Student: How can a nanobody grip exposed strands where acidic and basic side chains lie among hydrophobic ones? That is the problem posed by Cupin 2, a conserved barrel domain protein from Terriglobia.

Target: MWVALASVAAGAPTAEKLRNDKVVSVEITLRPGEGVPVEGRPAVTVYFESGSLAFTPRVGRVEKISVQRGDTVFSRAEAGEIRNTGSSGLHFVRTEFLTDGGSETWGTTGLSPNYKLLIENQCTRVYDIRIPAGTREPQHTHKARVVVCLSGAVLKHLMPDGREEPSTLKTGEVAWRLGSTHIGQNLGKTDLWVIAIEPK

Starting nanobody: QVQLVESGGGLVQAGGSLRLSCGASGTSVSFLYMGWYRQASGKQRELVASIDSDGDIDYADSVKGRFTISRDNAKNTVYLQMNSLKPEDTAVYYCKALLRTGNVIIPYWGQGTQVTVSS

This is the structural model for those sequences.
């Protein structure tokens, strides 16, 4: 498992950001023309930069795609190679699902009404979180999740029991967050932008 | 939200023609990749024809010169014109699309449509 990821990194820098029994998240940076093999697990990829890439499955034809910052892509369980076919660097975080998932559909249950549901299937629920600078959101509930931070902010959480906890996120941060019910408040001067990936 | 629906399958004699359609529902949908795949009984699913957002087309060798893929972006529909059909073309035909909606890209598969070519 780890040896396969290390072999994959021979041509391009990769950094494992987190691993648990449900997911593995890897940060990947590809210079023009560089490629990285990927294993045949379903995945969600969040792009930090615009660019062009090709996915070459082990069996079948090349799939070409153009991406923009913030694009969130779901990938099937298909092994192959991702290659930067553009002229500038690509930077993305790929989160692979390690379990068979579940059949429940959660929809927007528990979420703030301001969040945008992006993807829901048997592997995951994925949503876009934006908290403008200086604002406070309604109470909401998350399941345990990977957070991929596209734009960081100074935050706190107000808990149902009245406690306050810091929850600051930095641009580029990838972290596992436990399920919780809270009110989020952006205390800073930057807008928060996070993609949340809840495995099933 | 988005659904792919195939149509146009059926029973046809060898040498005949069929036209398959695959429609995508949803607003603000862009096709990044659209492909027709087929799966014969007891075999693995295989690519038949594909078209990407640049208009680049690819065909399996077994169908070149007989099948033509095309799209109508105004209708969010892709077509497969199948001419000179042979018994070995008998399969369930599936539509696959990589669709962009805003900043989300998701692969979708249709439910499949049966094509049966009799001798």
């Amino acid at each position: 498992m780890w040896v396969a990821l290390a072999s994959v990194a021979a041509g391009a820098p990769t950094a494992e950001k987190l691993r648990n029994d449900k997911v593995v998240s890897v940060e990947i940076t590809l210079r023009p023309g560089e490629g990285v093999p990927v294993e045949g697990r379903p995945a969600v990829t969040v792009y930090f930069e615009s660019g062009s890439l090709a996915f070459t499955p082990r069996v079948g034809r090349v799939e070409k795609i153009s991406v923009q910052r913030g694009d969130t892509v779901f990938s099937r369980a298909e092994a192959g190679e991702i290659r930067n076919t553009g002229s500038s660097g690509l930077h993305f975080v790929r989160t692979e699902f390690l379990t068979d998932g579940g059949s429940e559909t959660w929809g927007t249950t528990g979420l703030s009404p301001n969040y945008k549901l992006l993807i829901e299937n048997q592997c995951t629920r994925v949503y876009d979180i934006r908290i403008p600078a200086g604002t406070r959101e309604p109470q909401h509930t998350h399941k345990a999740r990977v957070v991929v931070c596209l734009s960081g902010a100074v935050l706190k959480h107000l808990m149902p029991d009245g406690r306050e906890e810091p929850s600051t996120l930095k641009t580029g941060e990838v972290a596992w967050r436990l399920g919780s019910t809270h009110i989020g408040q952006n205390l800073g001067k930057t807008d928060l932008w996070v993609i949340a990936i809840e495995p099933k | 939200q988005v659904q792919l629906v195939e149509s146009g399958g059926g029973l046809v004699q060898a040498g005949g023609s069929l036209r398959l359609s695959c429609g995508a529902s949803g607003t603000s949908v862009s096709f990044l990749y659209m492909g027709w795949y087929r799966q014969a009984s007891g075999k693995q699913r295989e690519l038949v024809a594909s078209i990407d957002s640049d208009g680049d087309i690819d065909y399996a060798d077994s169908v070149k010169g007989r099948f033509t893929i095309s799209r109508d972006n105004a209708k969010n529909t892709v077509y497969l014109q199948m001419n000179s059909l042979k018994p070995e073309d008998t399969a369930v035909y599936y539509c696959k699309a990589l669709l962009r909606t805003g900043n989300v890209i998701i692969p979708y598969w249709g439910q499949g449509t049966q094509v049966t070519v009799s001798s």

Tutor: It has to match charges, cover hydrophobic patches and satisfy backbone hydrogen bonds together. All structures and binding effects here are computed by a model, not measured. Numbering runs sequentially along each chain, without an antibody scheme, and each trial mutates the template, the best nanobody so far.

Student: In CDR3, Lys96 forms a salt bridge with target Glu63. What does Lys96→Gln do?

Tutor: The variant ranks far lower, with no reliable binding pose. Glutamine is neutral, so the lost charge pairing is the likely cause.

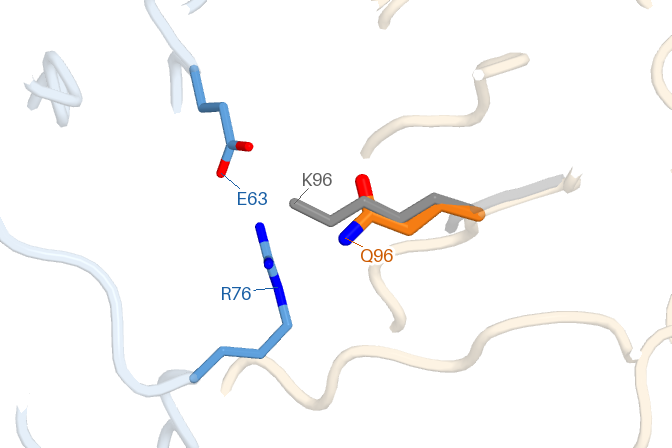
Lys96→Gln overlaid on the template's pose, with the old side chain gray, the new one orange, and target Glu63 and Arg76 blue. Only one of the repeated predictions is pictured each time, with dashes for its possible hydrogen bonds; only those that persist from model to model count as bonds in the text.

Student: And Asp56→Glu/Pro107→Trp? Asp56 in CDR2 grazes target Lys64, while Pro107 in CDR3 rests against target Arg76.

Tutor: That ranks lower, and its placement is uncertain. Tryptophan may be too bulky, but either mutation could be responsible.

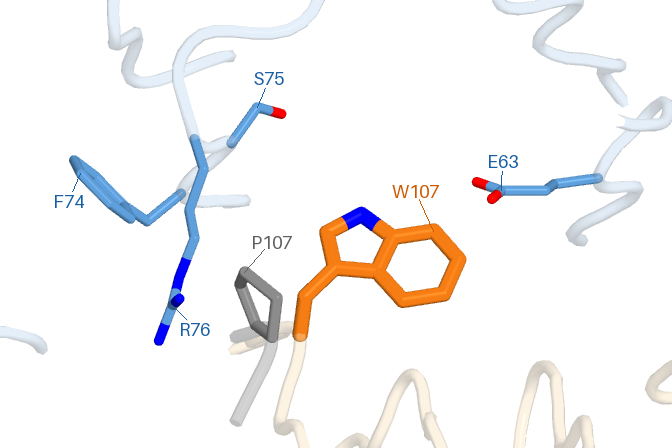
Pro107→Trp beside target Phe74 and Arg76.

Student: What about Asp52→Trp/Ile106→Leu? Asp52 in CDR2 just reaches target Lys64, and Ile106 in CDR3 contacts target Ile119.

Tutor: It ranks far lower, without a dependable pose. A large ring might crowd the interface, or leucine's different branching might fit poorly.

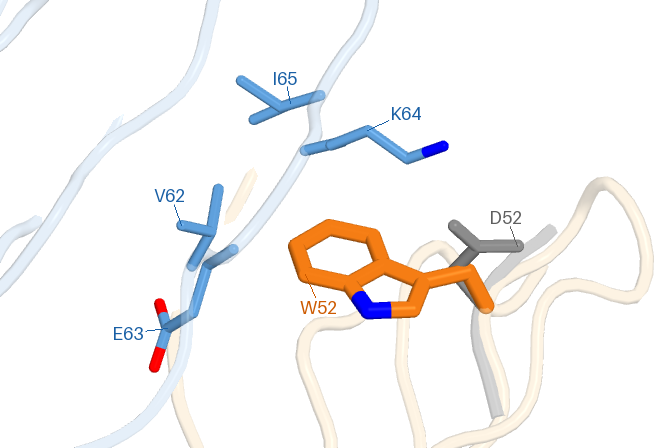
Asp52→Trp overlaid on the template's pose, near target Glu63 and Lys64.

Student: Asp52→Arg/Ile105→Thr also changes CDR3's Ile105, which lies against target Asp71 and Val73 and pairs its backbone with target Thr72 and Phe74.

Tutor: This pair ranks far lower, and no clear complex emerges. Arginine could repel target Lys64, while threonine puts a hydroxyl into hydrophobic packing.

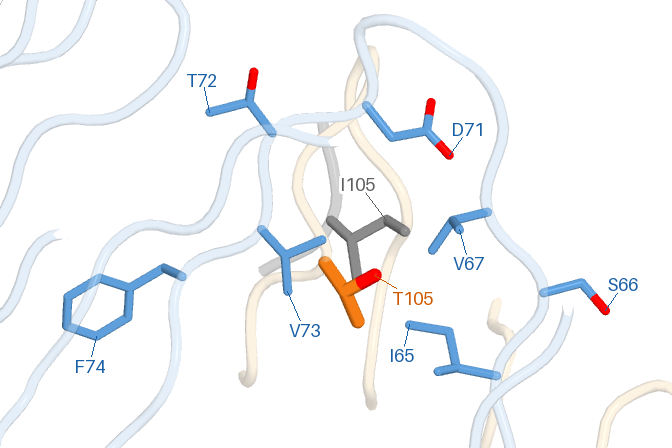
Ile105→Thr overlaid on the template's pose, near target Asp71, Thr72, Val73 and Phe74.

Student: How does Leu98→His/Arg100→Tyr fare in CDR3? Leu98 has no stable contact, but Arg100 bonds to the target's Ser66 backbone and pairs with its Asp71.

Tutor: Far lower in rank, with the docking unresolved. Losing the salt bridge is a plausible cause, though histidine may contribute.

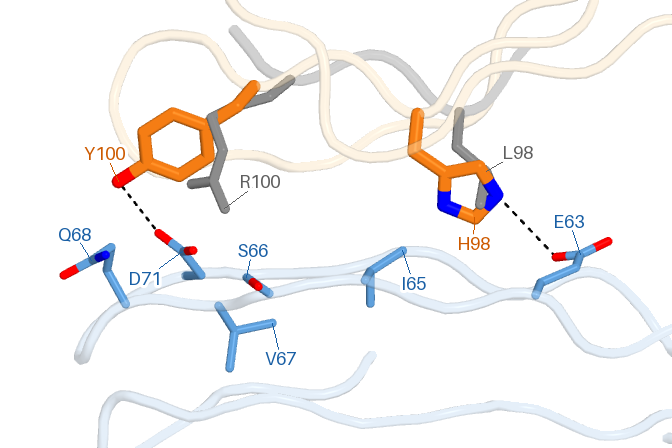
Leu98→His/Arg100→Tyr with target Ile65, Ser66 and Asp71.

Student: And Arg100→Lys alone, facing that same aspartate?

Tutor: It ranks higher and becomes the template. Lys100 keeps the salt bridge to target Asp71 but loses the backbone hydrogen bond. That suggests the charge matters more, although the contacts don't explain the improvement.

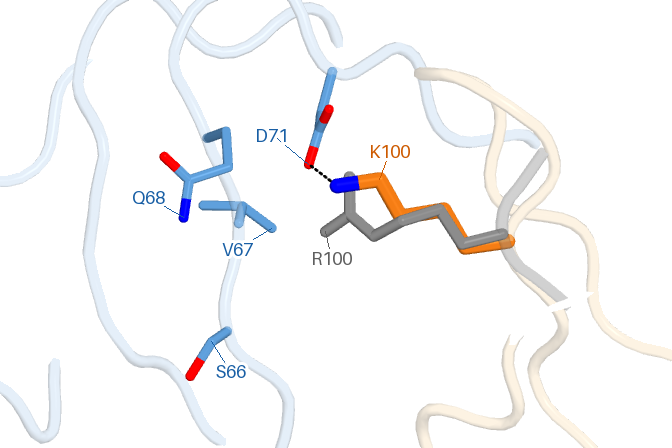
Arg100→Lys near target Ser66 and Asp71.

Student: What happens with Ile105→Met, over target Asp71 and Val73?

Tutor: The design ranks lower, even though methionine keeps the contacts and backbone pairing and also reaches target Val67. Ordering its flexible side chain may cost more than the added contact returns.

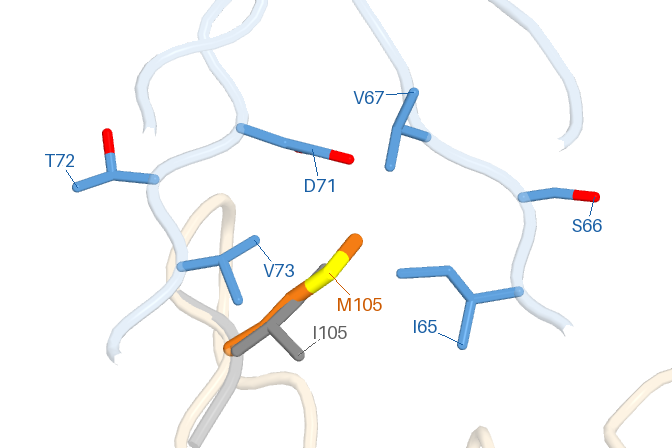
Ile105→Met among target Val67, Asp71 and Val73.

Student: In this template, Pro107 touches target Phe74 and Arg76, while CDR2's Ser53 has no lasting partner. What of Ser53→Ile/Pro107→Thr?

Tutor: It ranks far lower and cannot be placed reliably. Either loop might change shape, and this trial cannot separate the two effects.

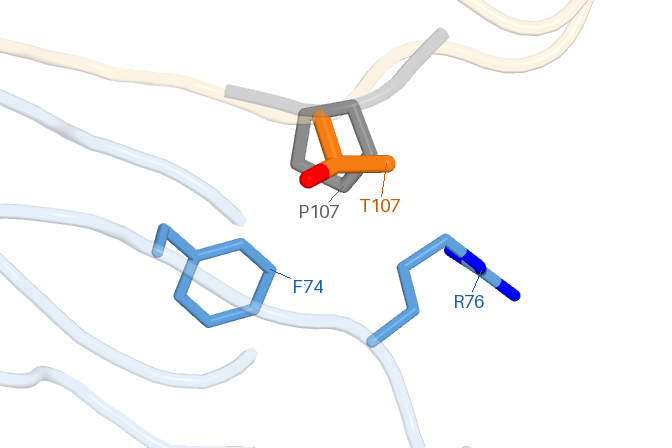
Pro107→Thr beside target Phe74 and Arg76.

Student: Leu32→Met/Pro107→Thr combines that threonine with a change in CDR1, where Leu32 meets target Ile65.

Tutor: The combination ranks lower. Met32 contacts target Ser66 instead, and Thr107 makes a backbone hydrogen bond with target Phe74. Both give up their earlier packing, which may explain the drop.

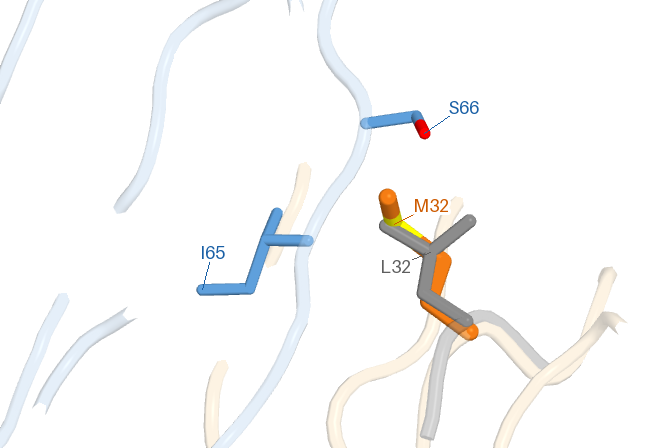
Leu32→Met near target Ile65 and Ser66.

Student: And Asp56→Gly/Ile105→Val? Asp56 now has a salt bridge to target Lys64, and Ile105 still covers target Asp71 and Val73.

Tutor: It ranks lower. The bridge disappears, and valine keeps the backbone pairing and target Val73 but misses Asp71. Elsewhere, binder Lys100 gains a hydrogen bond to target Gln68, and binder Pro107 leaves target Arg76. Either shortened residue could account for the decline.

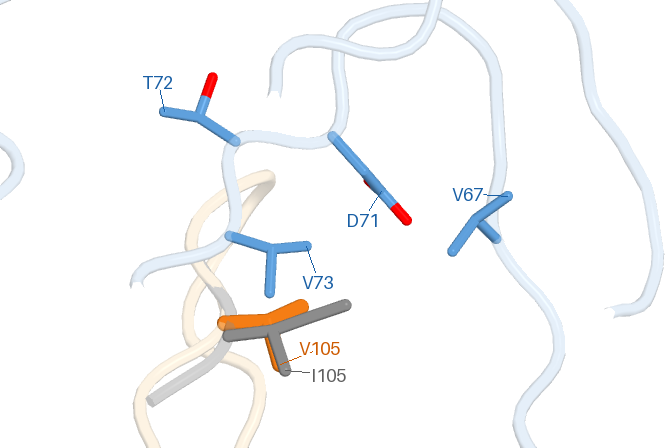
Ile105→Val with target Asp71 and Val73.

Student: What does Pro107→Ser do by itself, next to target Phe74 and Arg76?

Tutor: Serine ranks lower. Like threonine, it trades proline's packing for a backbone bond to target Phe74. Proline's shape or rigidity seems worth more than that bond.

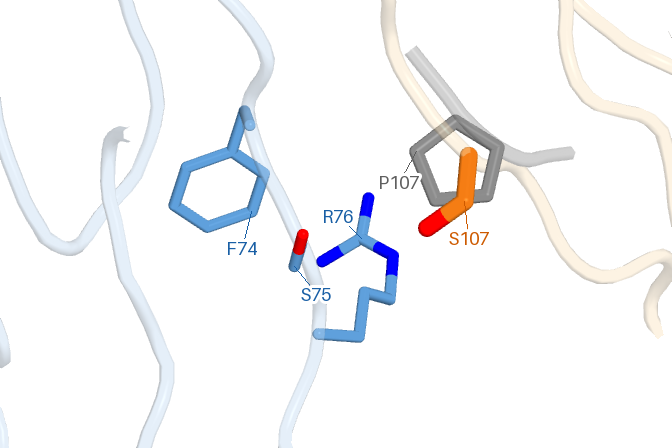
Pro107→Ser beside target Phe74, Ser75 and Arg76.

Student: Consider Tyr59→Phe/Asn103→Asp. Tyr59 in CDR2 brushes target Arg61. Asn103 in CDR3 sits against target Gly70, bonds to its backbone, and pairs backbones with target Thr72.

Tutor: That ranks far lower, with no trustworthy pose. Aspartate loses the amide's hydrogen bond donor and may be repelled by target Asp71 and Asp128, though the tyrosine's missing hydroxyl could also matter.

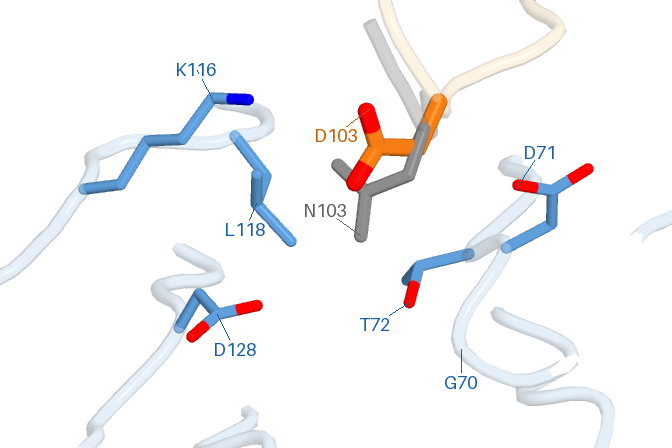
Asn103→Asp near target Gly70, Asp71 and Asp128.

Student: Asp58 in CDR2 forms a salt bridge with target Arg61. What about Asp58→Glu?

Tutor: The rank is essentially unchanged, so the template stays. Glutamate makes the same bridge, suggesting that either length serves.

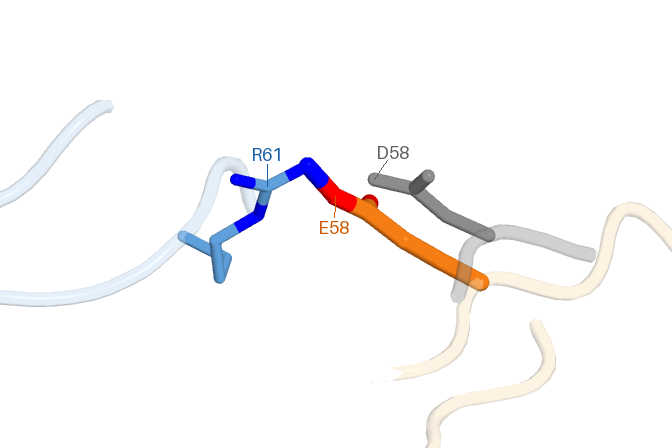
Asp58→Glu facing target Arg61.

Student: How about Leu32→Ile/Tyr33→Thr in CDR1, where the old residues lean on target Ile65 and Glu63, respectively?

Tutor: It ranks far lower and finds no convincing pose. Removing the aromatic ring or introducing neighbouring beta-branched residues may spoil the loop's fit.

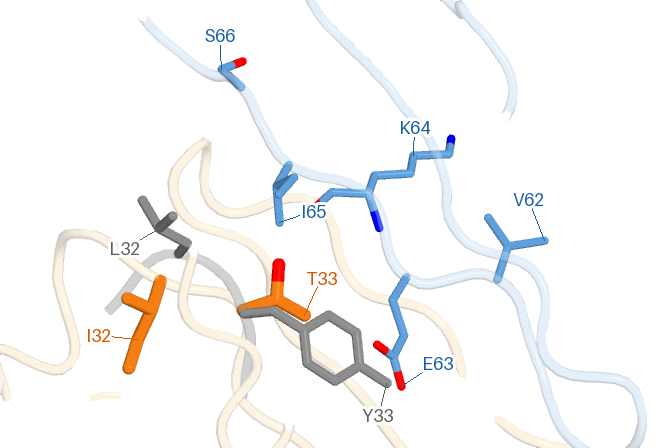
Leu32→Ile/Tyr33→Thr overlaid on the template's pose, near target Glu63 and Ile65.

Student: And Leu98→Tyr/Asn103→Gln? Leu98 now touches target Ile65, and Asn103 holds target Gly70 and Thr72.

Tutor: This ranks far higher, and both mutations enter the template. Tyr98 lies against target Ile65 and Glu63 and hydrogen bonds to the latter. Gln103 keeps the bonds to target Gly70 and Thr72, touches target Leu118 and hydrogen bonds to target Asp128.

Elsewhere, binder Asp52 meets target Lys64 and binder Lys100 bonds to target Gln68, while binder Asp56 loses its salt bridge and binder Pro107 leaves target Arg76. Longer side chains donating hydrogen bonds to the target's acids probably help, but neither mutation can be credited alone.

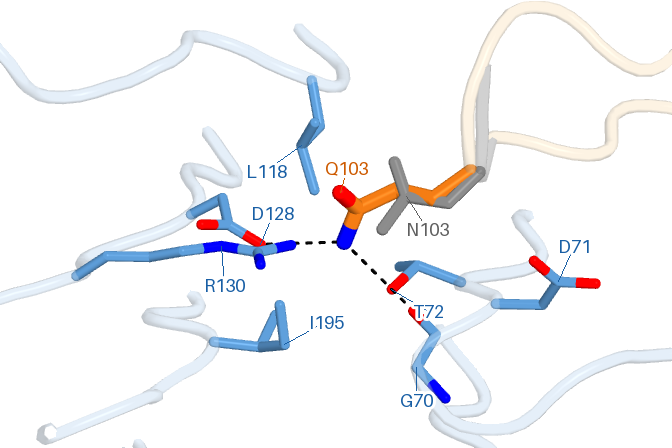
Asn103→Gln with target Gly70, Thr72, Leu118 and Asp128.

Student: What does Tyr33→Thr/Gln103→Arg do, given Tyr33's contact with target Glu63 and those glutamine bonds?

Tutor: The variant ranks far lower. Thr33 leaves target Glu63 and bonds to the target's Lys64 backbone. Arg103 keeps its backbone pairing and lies along target Gln68, Gly70 and Asp71, gaining a hydrogen bond to Gln68 and a salt bridge to Asp71. It loses target Leu118, Asp128 and the Gly70 hydrogen bond. Apparently the new contacts cannot replace what one or both positions give up.

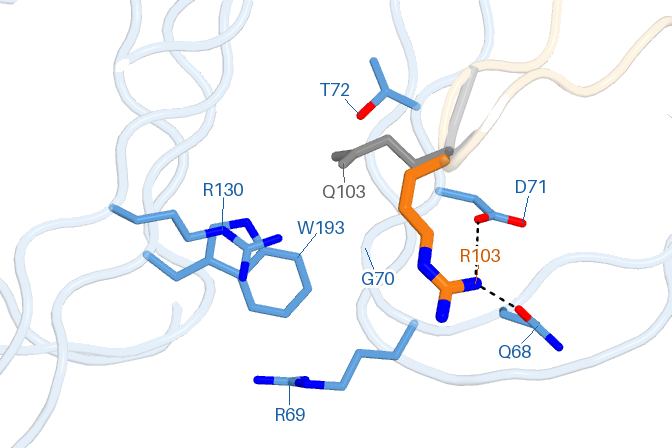
Gln103→Arg near target Gln68, Gly70 and Asp71.

Student: Which design is best overall?

Tutor: The one carrying Leu98→Tyr/Arg100→Lys/Asn103→Gln. It ranks far higher than the start, and its interface is predicted with moderate confidence.

Final nanobody: QVQLVESGGGLVQAGGSLRLSCGASGTSVSFLYMGWYRQASGKQRELVASIDSDGDIDYADSVKGRFTISRDNAKNTVYLQMNSLKPEDTAVYYCKAYLKTGQVIIPYWGQGTQVTVSS

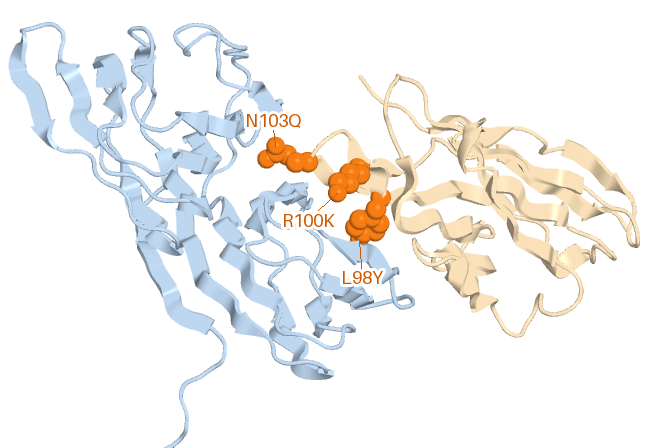
The final complex, with the target pale blue, the binder pale orange, and side chains that differ from the start as orange spheres.

Student: What does this target want from a binder?

Tutor: The predictions favor a CDR3 whose backbone, at positions 103 and 105, pairs with target Thr72 and Phe74. Hydrophobic side chains support it: binder Ile105 on target Val73, Val104 on target Leu118 and Ile119, and Leu32 on target Ile65.

They also favor matched charges, with binder Lys96 facing target Glu63 and Glu78, Lys100 facing target Asp71, and either acid at 58 facing target Arg61. Binder Tyr33, Tyr98 and framework Tyr37 surround target Glu63, while a long neutral amide at 103 reaches target Asp128.

They disfavor neutralizing binder Lys96 or replacing Ile105 or Pro107 with the residues tried. Less certainly, since these mutations come in pairs, avoid either charge at 103, bulk at 52, an uncharged residue at 100 and losing the ring at 33.